# Shaping a Minibinder Against a PRORP Repeat Region

A tryptophan stands out on one helix of the target, the pentacotripeptide-repeat region of a PRORP domain-containing protein from flowering plants (Mesangiospermae). Against it lies a two-helix minibinder of 65 residues. Every structure and binding outcome here is a computer prediction, not a measurement.

Target sequence: MERALSLLLSRGFPVDSAAGDAFLRYYSRFASLDDLEGVYAWLKRSRHLPRPAGIRAVALAYVRDRELYRLGRFLRDVGLGRKDLGNLLWNLLLLSYAAAFKMKSLQREFLNMVRAGFCPDVTTFNVRLLAFSRMSMFWDLHLSLDHMQRAGIVPDLVTYGCVVDSYLDRRLGRNLRFALDKMNLDDPPRVSTDSLVFEAFGKGSFHSTAEAFLEFRRNSPWTYRKVVATYLRKQYRSDRNQIFWNY

Starting binder: MESYEEIKKKVKKLMKKFIKSYDKLIEKFFKEVEEKGFNDKDFKELLEKYKDEFEEFDKFFYSLD

This is the structural model for those sequences.
């Protein structure tokens, strides 16, 4: 594979952005991180800007190998200021800190993203919320939900998973309604969050079960309220003595 | 000086104490949430009431960098 790329470059064939992305996707799946970085270095010397699919493929390889420091270096080398990529590079950088539970760096880089003129989206907020949820940092979780609401960012199924799983892991199911009442309970469930988040954090119990409900009853008019209610009934049927706490 | 095993035992004991104290704070907070029988305004007021206690534990969470 390296010989084919080297041959194309040595003969002056331009490797366009689509071909560059194909090489990055192939090496991400089948080669070492060192070989992948070598391909990226060759494409950079050829003055090709990596496309979102190639960037995602490289990021996936780093996340799978838990090389989150190298992911951060890669993202900075691509260029965090690239507005043509939207929030992709910043969300991946934040994901690298969140997945490592480097909370000081996570909060600092969130502010740097805003100062650099990028507007946080649902993926941006959910990256922080996943870390807060996993660490049971309830104060920070609720401050971030309030910030998300004030910014006009619509919660999605990942957001609900952060809240539901953190509350139920602490046996706070009786208090869950108060946490959810200001959210978009009457909206249809959807996933607007970048799927690379799941490579780092997985989906958790609520999110996975909700997707099973949605698949099983595809024609039902599901809302977040209905999914949460159905999930809680399933949980409390297996814990028979908890049905009354709903009252 | 202190051996590695003595330091390890001391760190383990401190971590258990920290986790216990944090669990008590969470239980205390949500007990009061239940007692207030509340709306969003009351929940925000309780978050503010417990701000200093939660921020003390945040010093640890944010030190893990």
């Amino acid at each position: 594979m390296e010989r084919a790329l080297s041959l194309l470059l040595s003969r002056g064939f331009p490797v366009d952005s689509a071909a560059g992305d194909a090489f990055l996707r192939y090496y991400s799946r089948f080669a070492s991180l060192d070989d992948l970085e070598g391909v990226y270095a060759w494409l950079k010397r050829s003055r090709h800007l990596p496309r979102p699919a190639g960037i995602r493929a490289v990021a996936l390889a780093y996340v799978r190998d838990r090389e989150l420091y190298r992911l951060g270096r890669f993202l900075r080398d691509v260029g965090l200021g690239r507005k043509d990529l939207g929030n992709l590079l910043w969300n991946l950088l934040l994901l690298s800190y969140a997945a490592a539970f480097k909370m000081k760096s996570l909060q600092r880089e969130f502010l740097n993203m805003v100062r650099a003129g990028f507007c946080p989206d649902v993926t941006t907020f959910n990256v922080r919320l996943l870390a807060f949820s996993r660490m049971s940092m309830f104060w920070d979780l609720h401050l971030s939900l309030d910030h998300m609401q004030r910014a006009g960012i619509v919660p999605d199924l990942v957001t609900y998973g952060c809240v539901v799983d953190s509350y139920l892991d602490r046996r706070l199911g009786r208090n869950l309604r108060f946490a959810l009442d200001k959210m978009n309970l009457d909206d249809p469930p959807r996933v607007s969050t970048d799927s690379l988040v799941f490579e780092a954090f997985g989906k958790g119990s609520f999110h996975s079960t909700a997707e099973a409900f949605l698949e099983f009853r595809r024609n039902s008019p599901w809302t977040y309220r209905k999914v949460v209610a159905t999930y809680l009934r399933k949980q409390y049927r297996s814990d028979r003595n908890q049905i009354f706490w709903n009252y | 000086m202190e051996s590695y095993e003595e330091i390890k035992k001391k760190v383990k004991k401190l971590m258990k104490k920290f986790i216990k104290s944090y669990d008590k704070l969470i239980e205390k907070f949500f007990k009061e949430v239940e007692e207030k029988g509340f709306n969003d305004k009351d929940f925000k007021e309780l978050l503010e009431k417990y701000k200093d206690e939660f921020e003390e534990f945040d010093k640890f969470f944010y030190s893990l960098d």

At the start, the binder's second helix lies along the target's Trp139, while its first runs past the target's Ser136, Phe138 and Arg170. Each round mutates the baseline, meaning the best binder so far.

## Round 1: Met15→Leu + Asp58→Asn

Met15, in the first helix, has no lasting target contact. Asp58, in the second, sits near the target's equally negative Asp140. Are these mutations likely to reinforce the interaction?

Result: Yes, it is likely reinforced, and both are kept. Asn58 hydrogen-bonds to Asp140, while Leu15 finds no steady partner. Trading repulsion for a hydrogen bond probably helps, though neither mutation is tested alone.

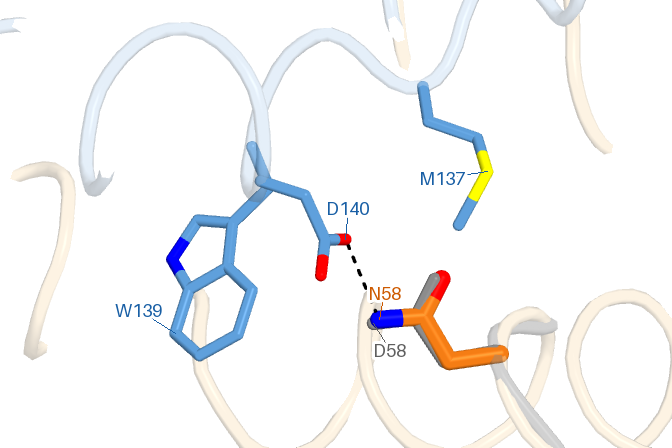
Asp58→Asn by the target's Met137, Trp139 and Asp140, with the old side chain gray, the new one orange and target residues blue. Throughout, dashed lines are the polar contacts of just the one model drawn; the text counts only contacts that most of the models share.

## Round 2: Ile7→Arg + Ile19→Lys + Phe38→Met

Neither first-helix isoleucine engages the target, and Phe38, in the connecting loop, rests on the target's Phe178. How is predicted binding affected?

Result: Positively, and all three join the baseline. Arg7 hydrogen-bonds to the target backbone at Ala100 and Phe101. Met38 keeps Phe178 and adds a backbone hydrogen bond with the target's Arg177, while Lys19 stays unengaged. The binder's Met1 and Tyr4 also reach the target, so a wider interface may explain the shared gain.

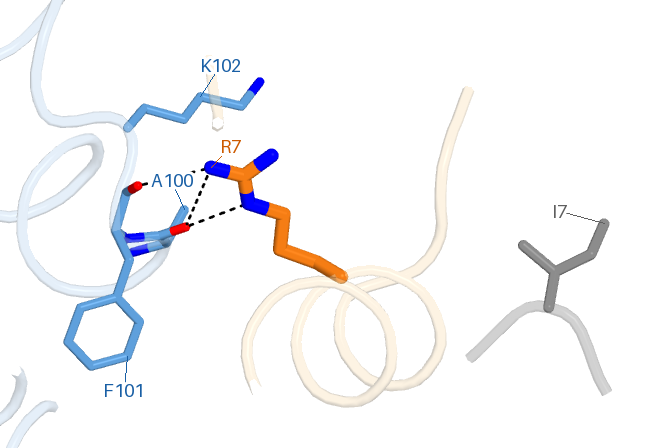
Ile7→Arg by the target's Ala100, Phe101 and Lys102, with the old binder overlaid on the new pose.

## Round 3: Asp23→Trp + Ile26→Tyr + Phe54→Tyr

In the first helix, Asp23 forms a salt bridge with the target's Arg170, and Ile26 sits against Phe138 and Arg170. In the second, Phe54 meets the target's Trp139. Is complex formation favoured or disfavoured?

Result: Strongly disfavoured in the prediction, so the baseline stands. Trp23 touches Arg170 but cannot pair with its charge, Tyr26 keeps only Phe138, and Tyr54 stays on Trp139. A poorer fit around Arg170 is a plausible cause.

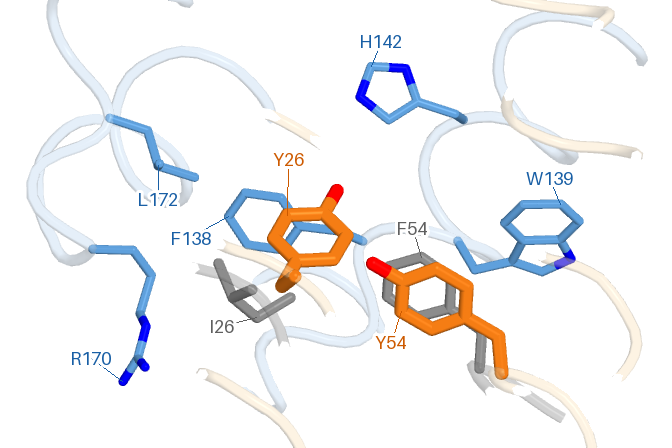
Ile26→Tyr + Phe54→Tyr among the target's Phe138, Trp139 and Arg170.

## Round 4: Glu34→Asp

Glu34, late in the first helix, forms a salt bridge with the target's Arg174 and a hydrogen bond with its Asn175. If this acid were shortened, would binding suffer?

Result: No, binding is predicted to improve, and Asp34 is carried forward. It keeps the salt bridge but leaves Asn175. The contacts do not explain the gain, although a shorter side chain may lose less freedom on binding.

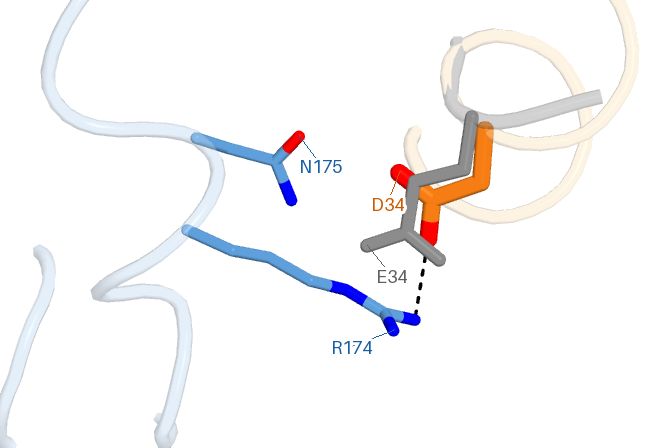
Glu34→Asp by the target's Arg174 and Asn175.

## Round 5: Tyr22→Phe + Glu48→Phe

Tyr22, in the first helix, lies against the target's Ser136 and hydrogen-bonds to its backbone. Glu48, in the second, grazes the target's Trp139. Does this variant outperform the baseline?

Result: No, it is predicted to underperform badly and is dropped. No reliable bound arrangement emerges, so its contacts cannot be interpreted.

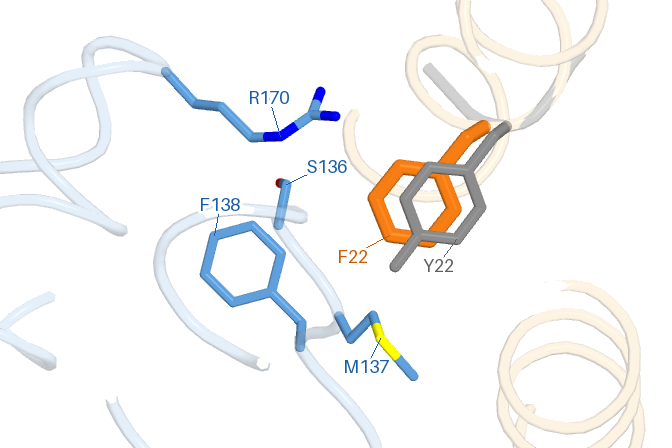
Tyr22→Phe near the target's Ser136 and Arg170, with the variant overlaid on the earlier pose.

## Round 6: Tyr22→Phe

Alone, this mutation removes just the hydroxyl from the ring beside the target's Ser136. Is the interaction likely to be reinforced?

Result: No, it is likely much undermined, and Tyr22 stays. Phe22 touches the target's Ser136 and Arg170 but loses the backbone hydrogen bond. That bond appears important, and its loss could also account for the previous round.

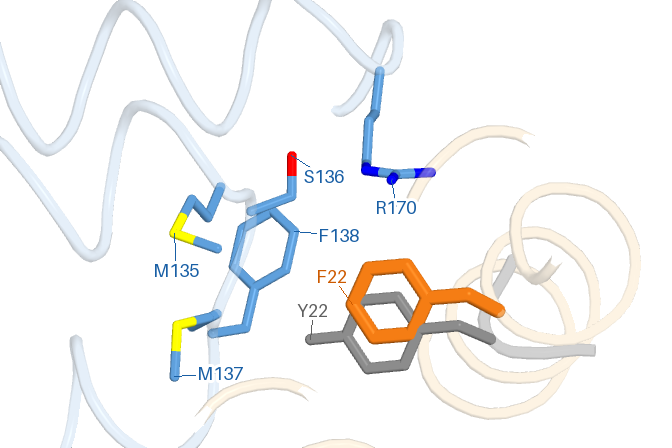
Tyr22→Phe by the target's Ser136, Phe138 and Arg170.

## Round 7: Ile26→Trp + Asp40→Val

Ile26 nestles against the target's Phe138 and Arg170. Asp40, early in the second helix, lies near the target's like-charged Asp181. How is predicted binding affected?

Result: Very negatively, and neither is kept. Val40 removes the repulsion but finds no partner, while Trp26 loses Arg170. As with tyrosine, a large ring may fit poorly at position 26.

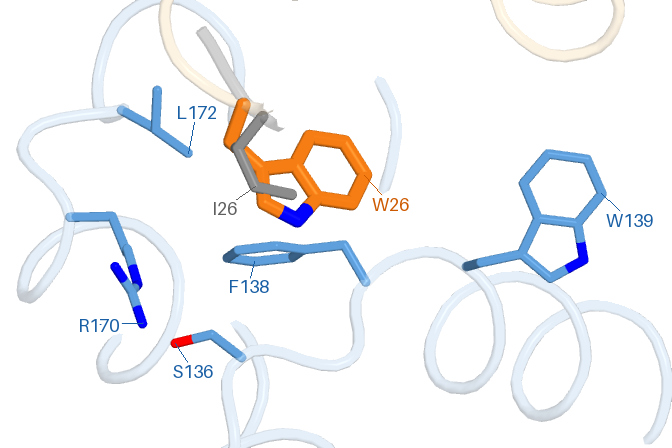
Ile26→Trp by the target's Phe138, Arg170 and Leu172.

## Round 8: Phe30→Val + Phe61→His

Phe30, in the first helix, covers the target's Tyr167, Leu172 and Asn175. Phe61, in the second, lies on the target's Met135 and Met137. Is complex formation favoured or disfavoured?

Result: Heavily disfavoured, as modelled, and the baseline holds. Val30 only brushes the target's Arg170 and Leu172, and the binder's Asp23 loses its salt bridge. His61 keeps both methionines and hydrogen-bonds to the Met135 backbone, so lost bulk at position 30 is the likelier, though unproven, cause.

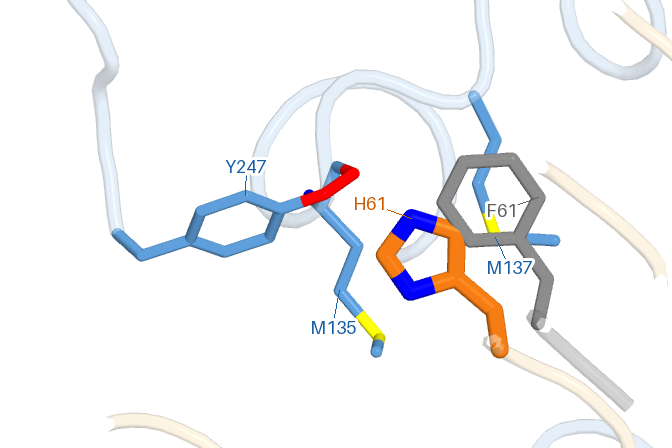
Phe61→His by the target's Met135, Met137 and Tyr247.

## Round 9: Ile26→Pro

Ile26 reaches the target's Phe138 and Arg170 from within a helix. If it became proline, would binding suffer?

Result: Yes, predicted binding suffers greatly, and Ile26 remains. Pro26 keeps Phe138 but loses Arg170, as tyrosine and tryptophan do, suggesting that isoleucine's shape suits this spot. Lacking a backbone NH, proline may also strain the helix.

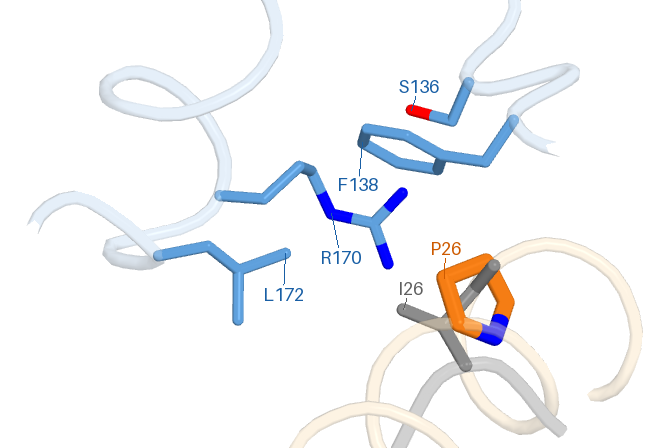
Ile26→Pro by the target's Phe138 and Arg170.

## Round 10: Glu48→Val

Glu48 makes only glancing contact with the target's Trp139. Does the valine variant outperform the baseline?

Result: No, predicted performance is on par, and Glu48 is retained. Val48 also just skims Trp139, so this position probably contributes little.

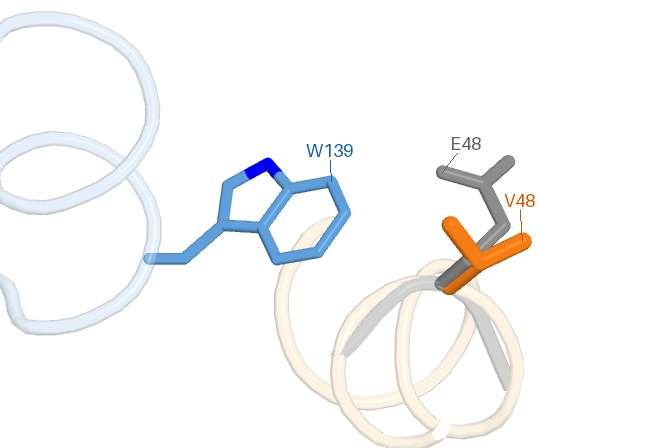
Glu48→Val near the target's Trp139.

## Round 11: Arg7→Ile + Phe54→Tyr

Arg7 bonds to the target backbone at Ala100 and Phe101, and Phe54 leans on the target's Trp139. Is the interaction likely to be reinforced?

Result: No, it is likely undermined, and both are discarded. Tyr54 gains a hydrogen bond to the target's Asp140, but Ile7 disengages and the binder's Tyr4 leaves the target's Arg66 and Leu68. Losses near the binder's N-terminus seem to outweigh the new bond.

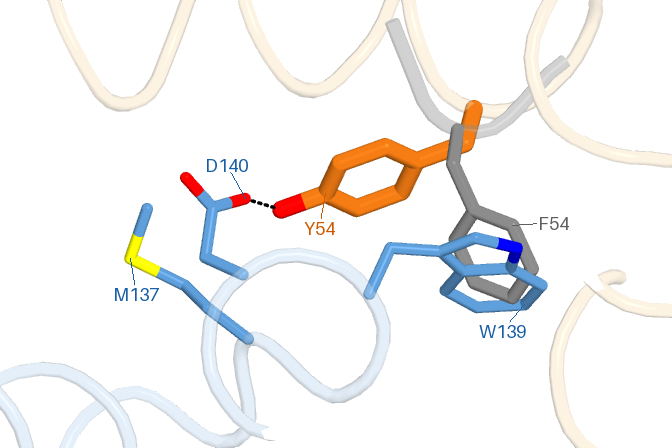
Phe54→Tyr by the target's Met137, Trp139 and Asp140.

## Round 12: Asp65→Ser

Asp65, the binder's last residue, hydrogen-bonds to the target backbone at Met103, Lys104 and Ser105, and to the Ser105 side chain. How is predicted binding affected?

Result: Negatively, so Asp65 stays. Ser65 holds no lasting contact. A carboxylate suits the exposed NH groups at the start of a target helix, and a small neutral hydroxyl probably cannot replace it.

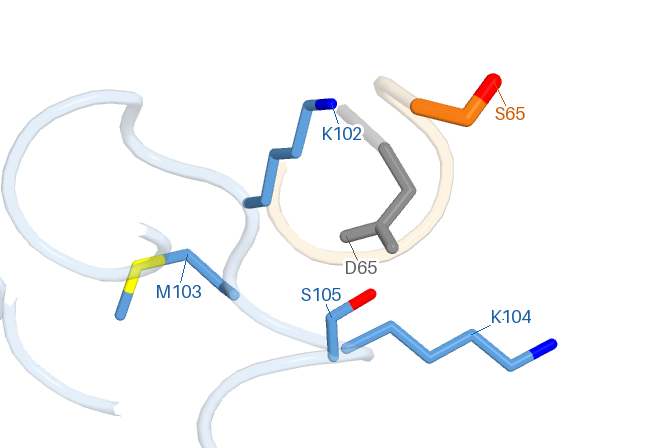
Asp65→Ser by the target's Lys102, Met103, Lys104 and Ser105.

## Round 13: Phe30→His + Lys51→Arg + Tyr62→Leu

Phe30 meets the target's Tyr167, Leu172 and Asn175. In the second helix, Lys51 lies along the target's Trp139, and Tyr62 hydrogen-bonds to its Gln107 and Asp140. Is complex formation favoured or disfavoured?

Result: Sharply disfavoured in the model, and none is adopted. His30 keeps only Leu172, while Arg51 stays on Trp139. Leu62 touches the target's Met103 and Lys104 but cannot make tyrosine's hydrogen bonds. Reduced packing and lost bonds may both contribute.

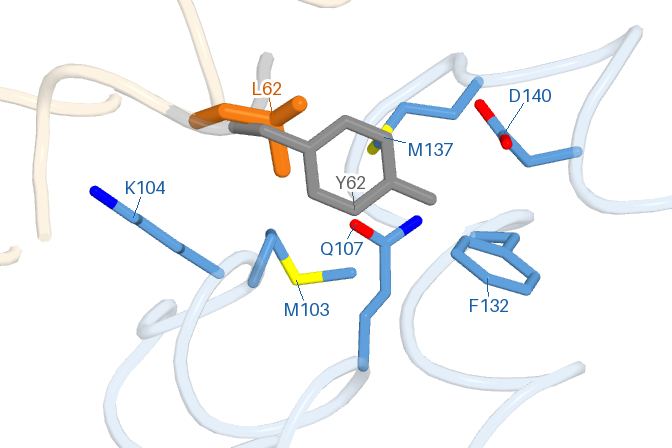
Tyr62→Leu by the target's Met103, Lys104, Gln107 and Asp140.

## Round 14: Arg7→Trp + Asp34→Gln

Arg7 holds the target backbone at Ala100 and Phe101, and Asp34 pairs with the target's Arg174. Does this variant outperform the baseline?

Result: No, it is predicted to fall far short and is set aside. Trp7 has no steady partner, and Gln34 exchanges the salt bridge for a hydrogen bond to the target's Asn175. Either loss could be responsible.

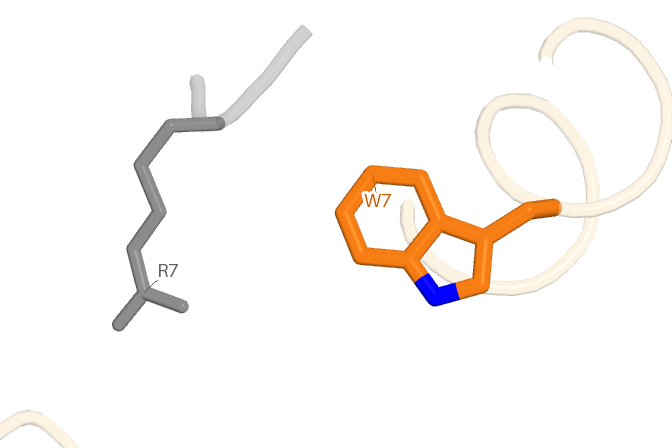
Arg7→Trp, with the old binder overlaid on the new pose and no target residue near enough to draw.

## Round 15: Arg7→Pro + Asn58→Tyr

Both old side chains make hydrogen bonds, Arg7 to the target backbone and Asn58 to the target's Asp140. Is the interaction likely to be reinforced?

Result: No, it is likely severely undermined, and the baseline continues. Tyr58 bonds to the target backbone at Phe138 and Trp139, while Pro7 merely rests on the target's Ala100. Proline may disturb the first helix as well as removing arginine's bonds, but tyrosine's own effect is unknown.

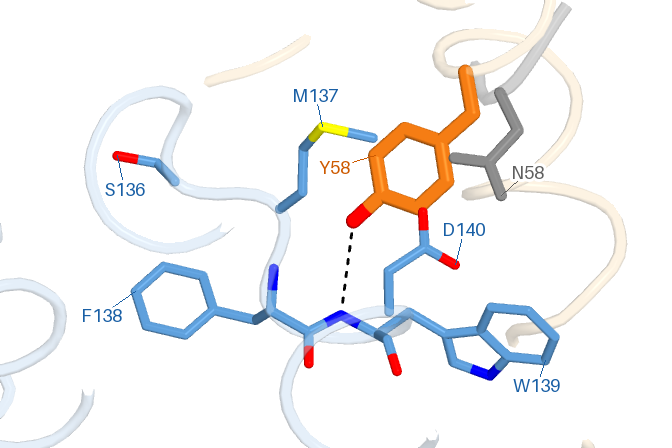
Asn58→Tyr by the target's Met137, Phe138, Trp139 and Asp140.

## Round 16: Glu55→Asp + Leu64→Asn

In the second helix, Glu55 grazes the target's Trp139, and Leu64 brushes its Phe101 and Met135. How is predicted binding affected?

Result: Very negatively, and both are dropped. Asp55 still grazes Trp139, Asn64 disengages, and the binder's Asp65 sits less snugly on the target's Ser105. These small shifts hardly explain the drop, though both new residues are poorer helix formers.

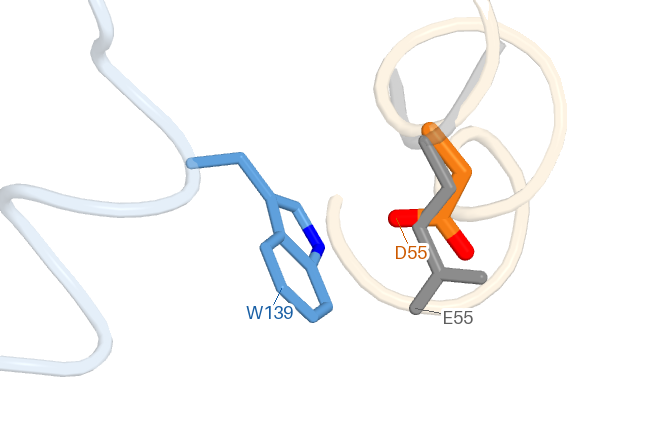
Glu55→Asp near the target's Trp139.

## Round 17: Lys51→Ile

Lys51 lies against the target's Trp139. Does isoleucine favour or disfavour complex formation?

Result: Formation is predicted to be strongly disfavoured, so Lys51 stays. Ile51 still touches Trp139, but the binder's Tyr62 loses its hydrogen bond to the target's Gln107. A long, positive side chain may suit the electron-rich tryptophan ring better than a short, branched one.

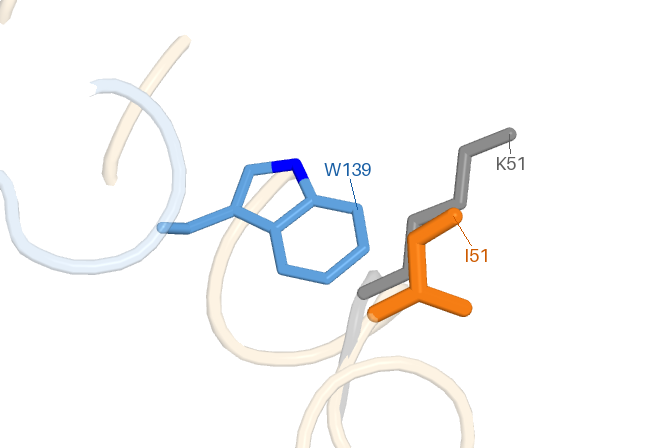
Lys51→Ile by the target's Trp139.

## What this target wants from a binder

The best design emerges from round 4 and is predicted to bind far better than the start. It carries Ile7→Arg + Met15→Leu + Ile19→Lys + Glu34→Asp + Phe38→Met + Asp58→Asn.

Final binder: MESYEERKKKVKKLLKKFKKSYDKLIEKFFKEVDEKGMNDKDFKELLEKYKDEFEEFNKFFYSLD

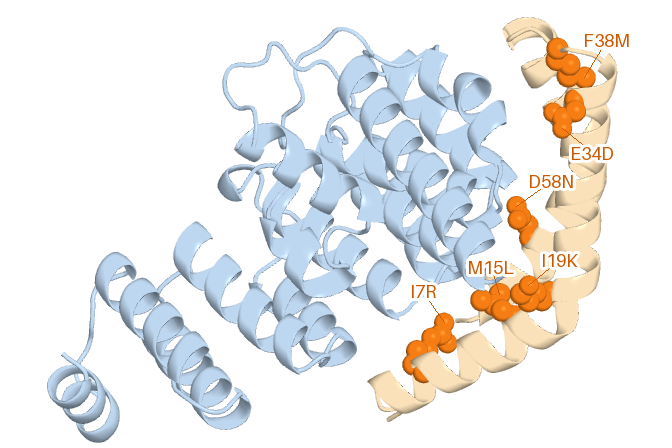
The final complex, with the target pale blue, the binder pale orange and side chains that differ from the start as orange spheres.

Single mutations give the clearest guidance. The predictions favour a binder with tyrosine at 22 to bond to the target's Ser136 backbone, and isoleucine at 26 against its Phe138 and Arg170. They also favour a short acid at 34 for the target's Arg174, lysine at 51 along its Trp139, and aspartate at 65 where its helix begins at Met103.

Combined mutations suggest, less firmly, arginine at 7 for the target backbone, an acid at 23 for the target's Arg170, and a large hydrophobic ring at 30. Around the target's Asp140, they favour neutral hydrogen-bonding side chains, the binder's Asn58 and Tyr62.

The predictions argue against an acid facing Asp140, proline within the first helix, bulky rings at 26, and removing groups that bond to the target backbone. Binder position 48 tolerates valine, but the result at 55 and 64 warns that light contact does not always make a position safe to change.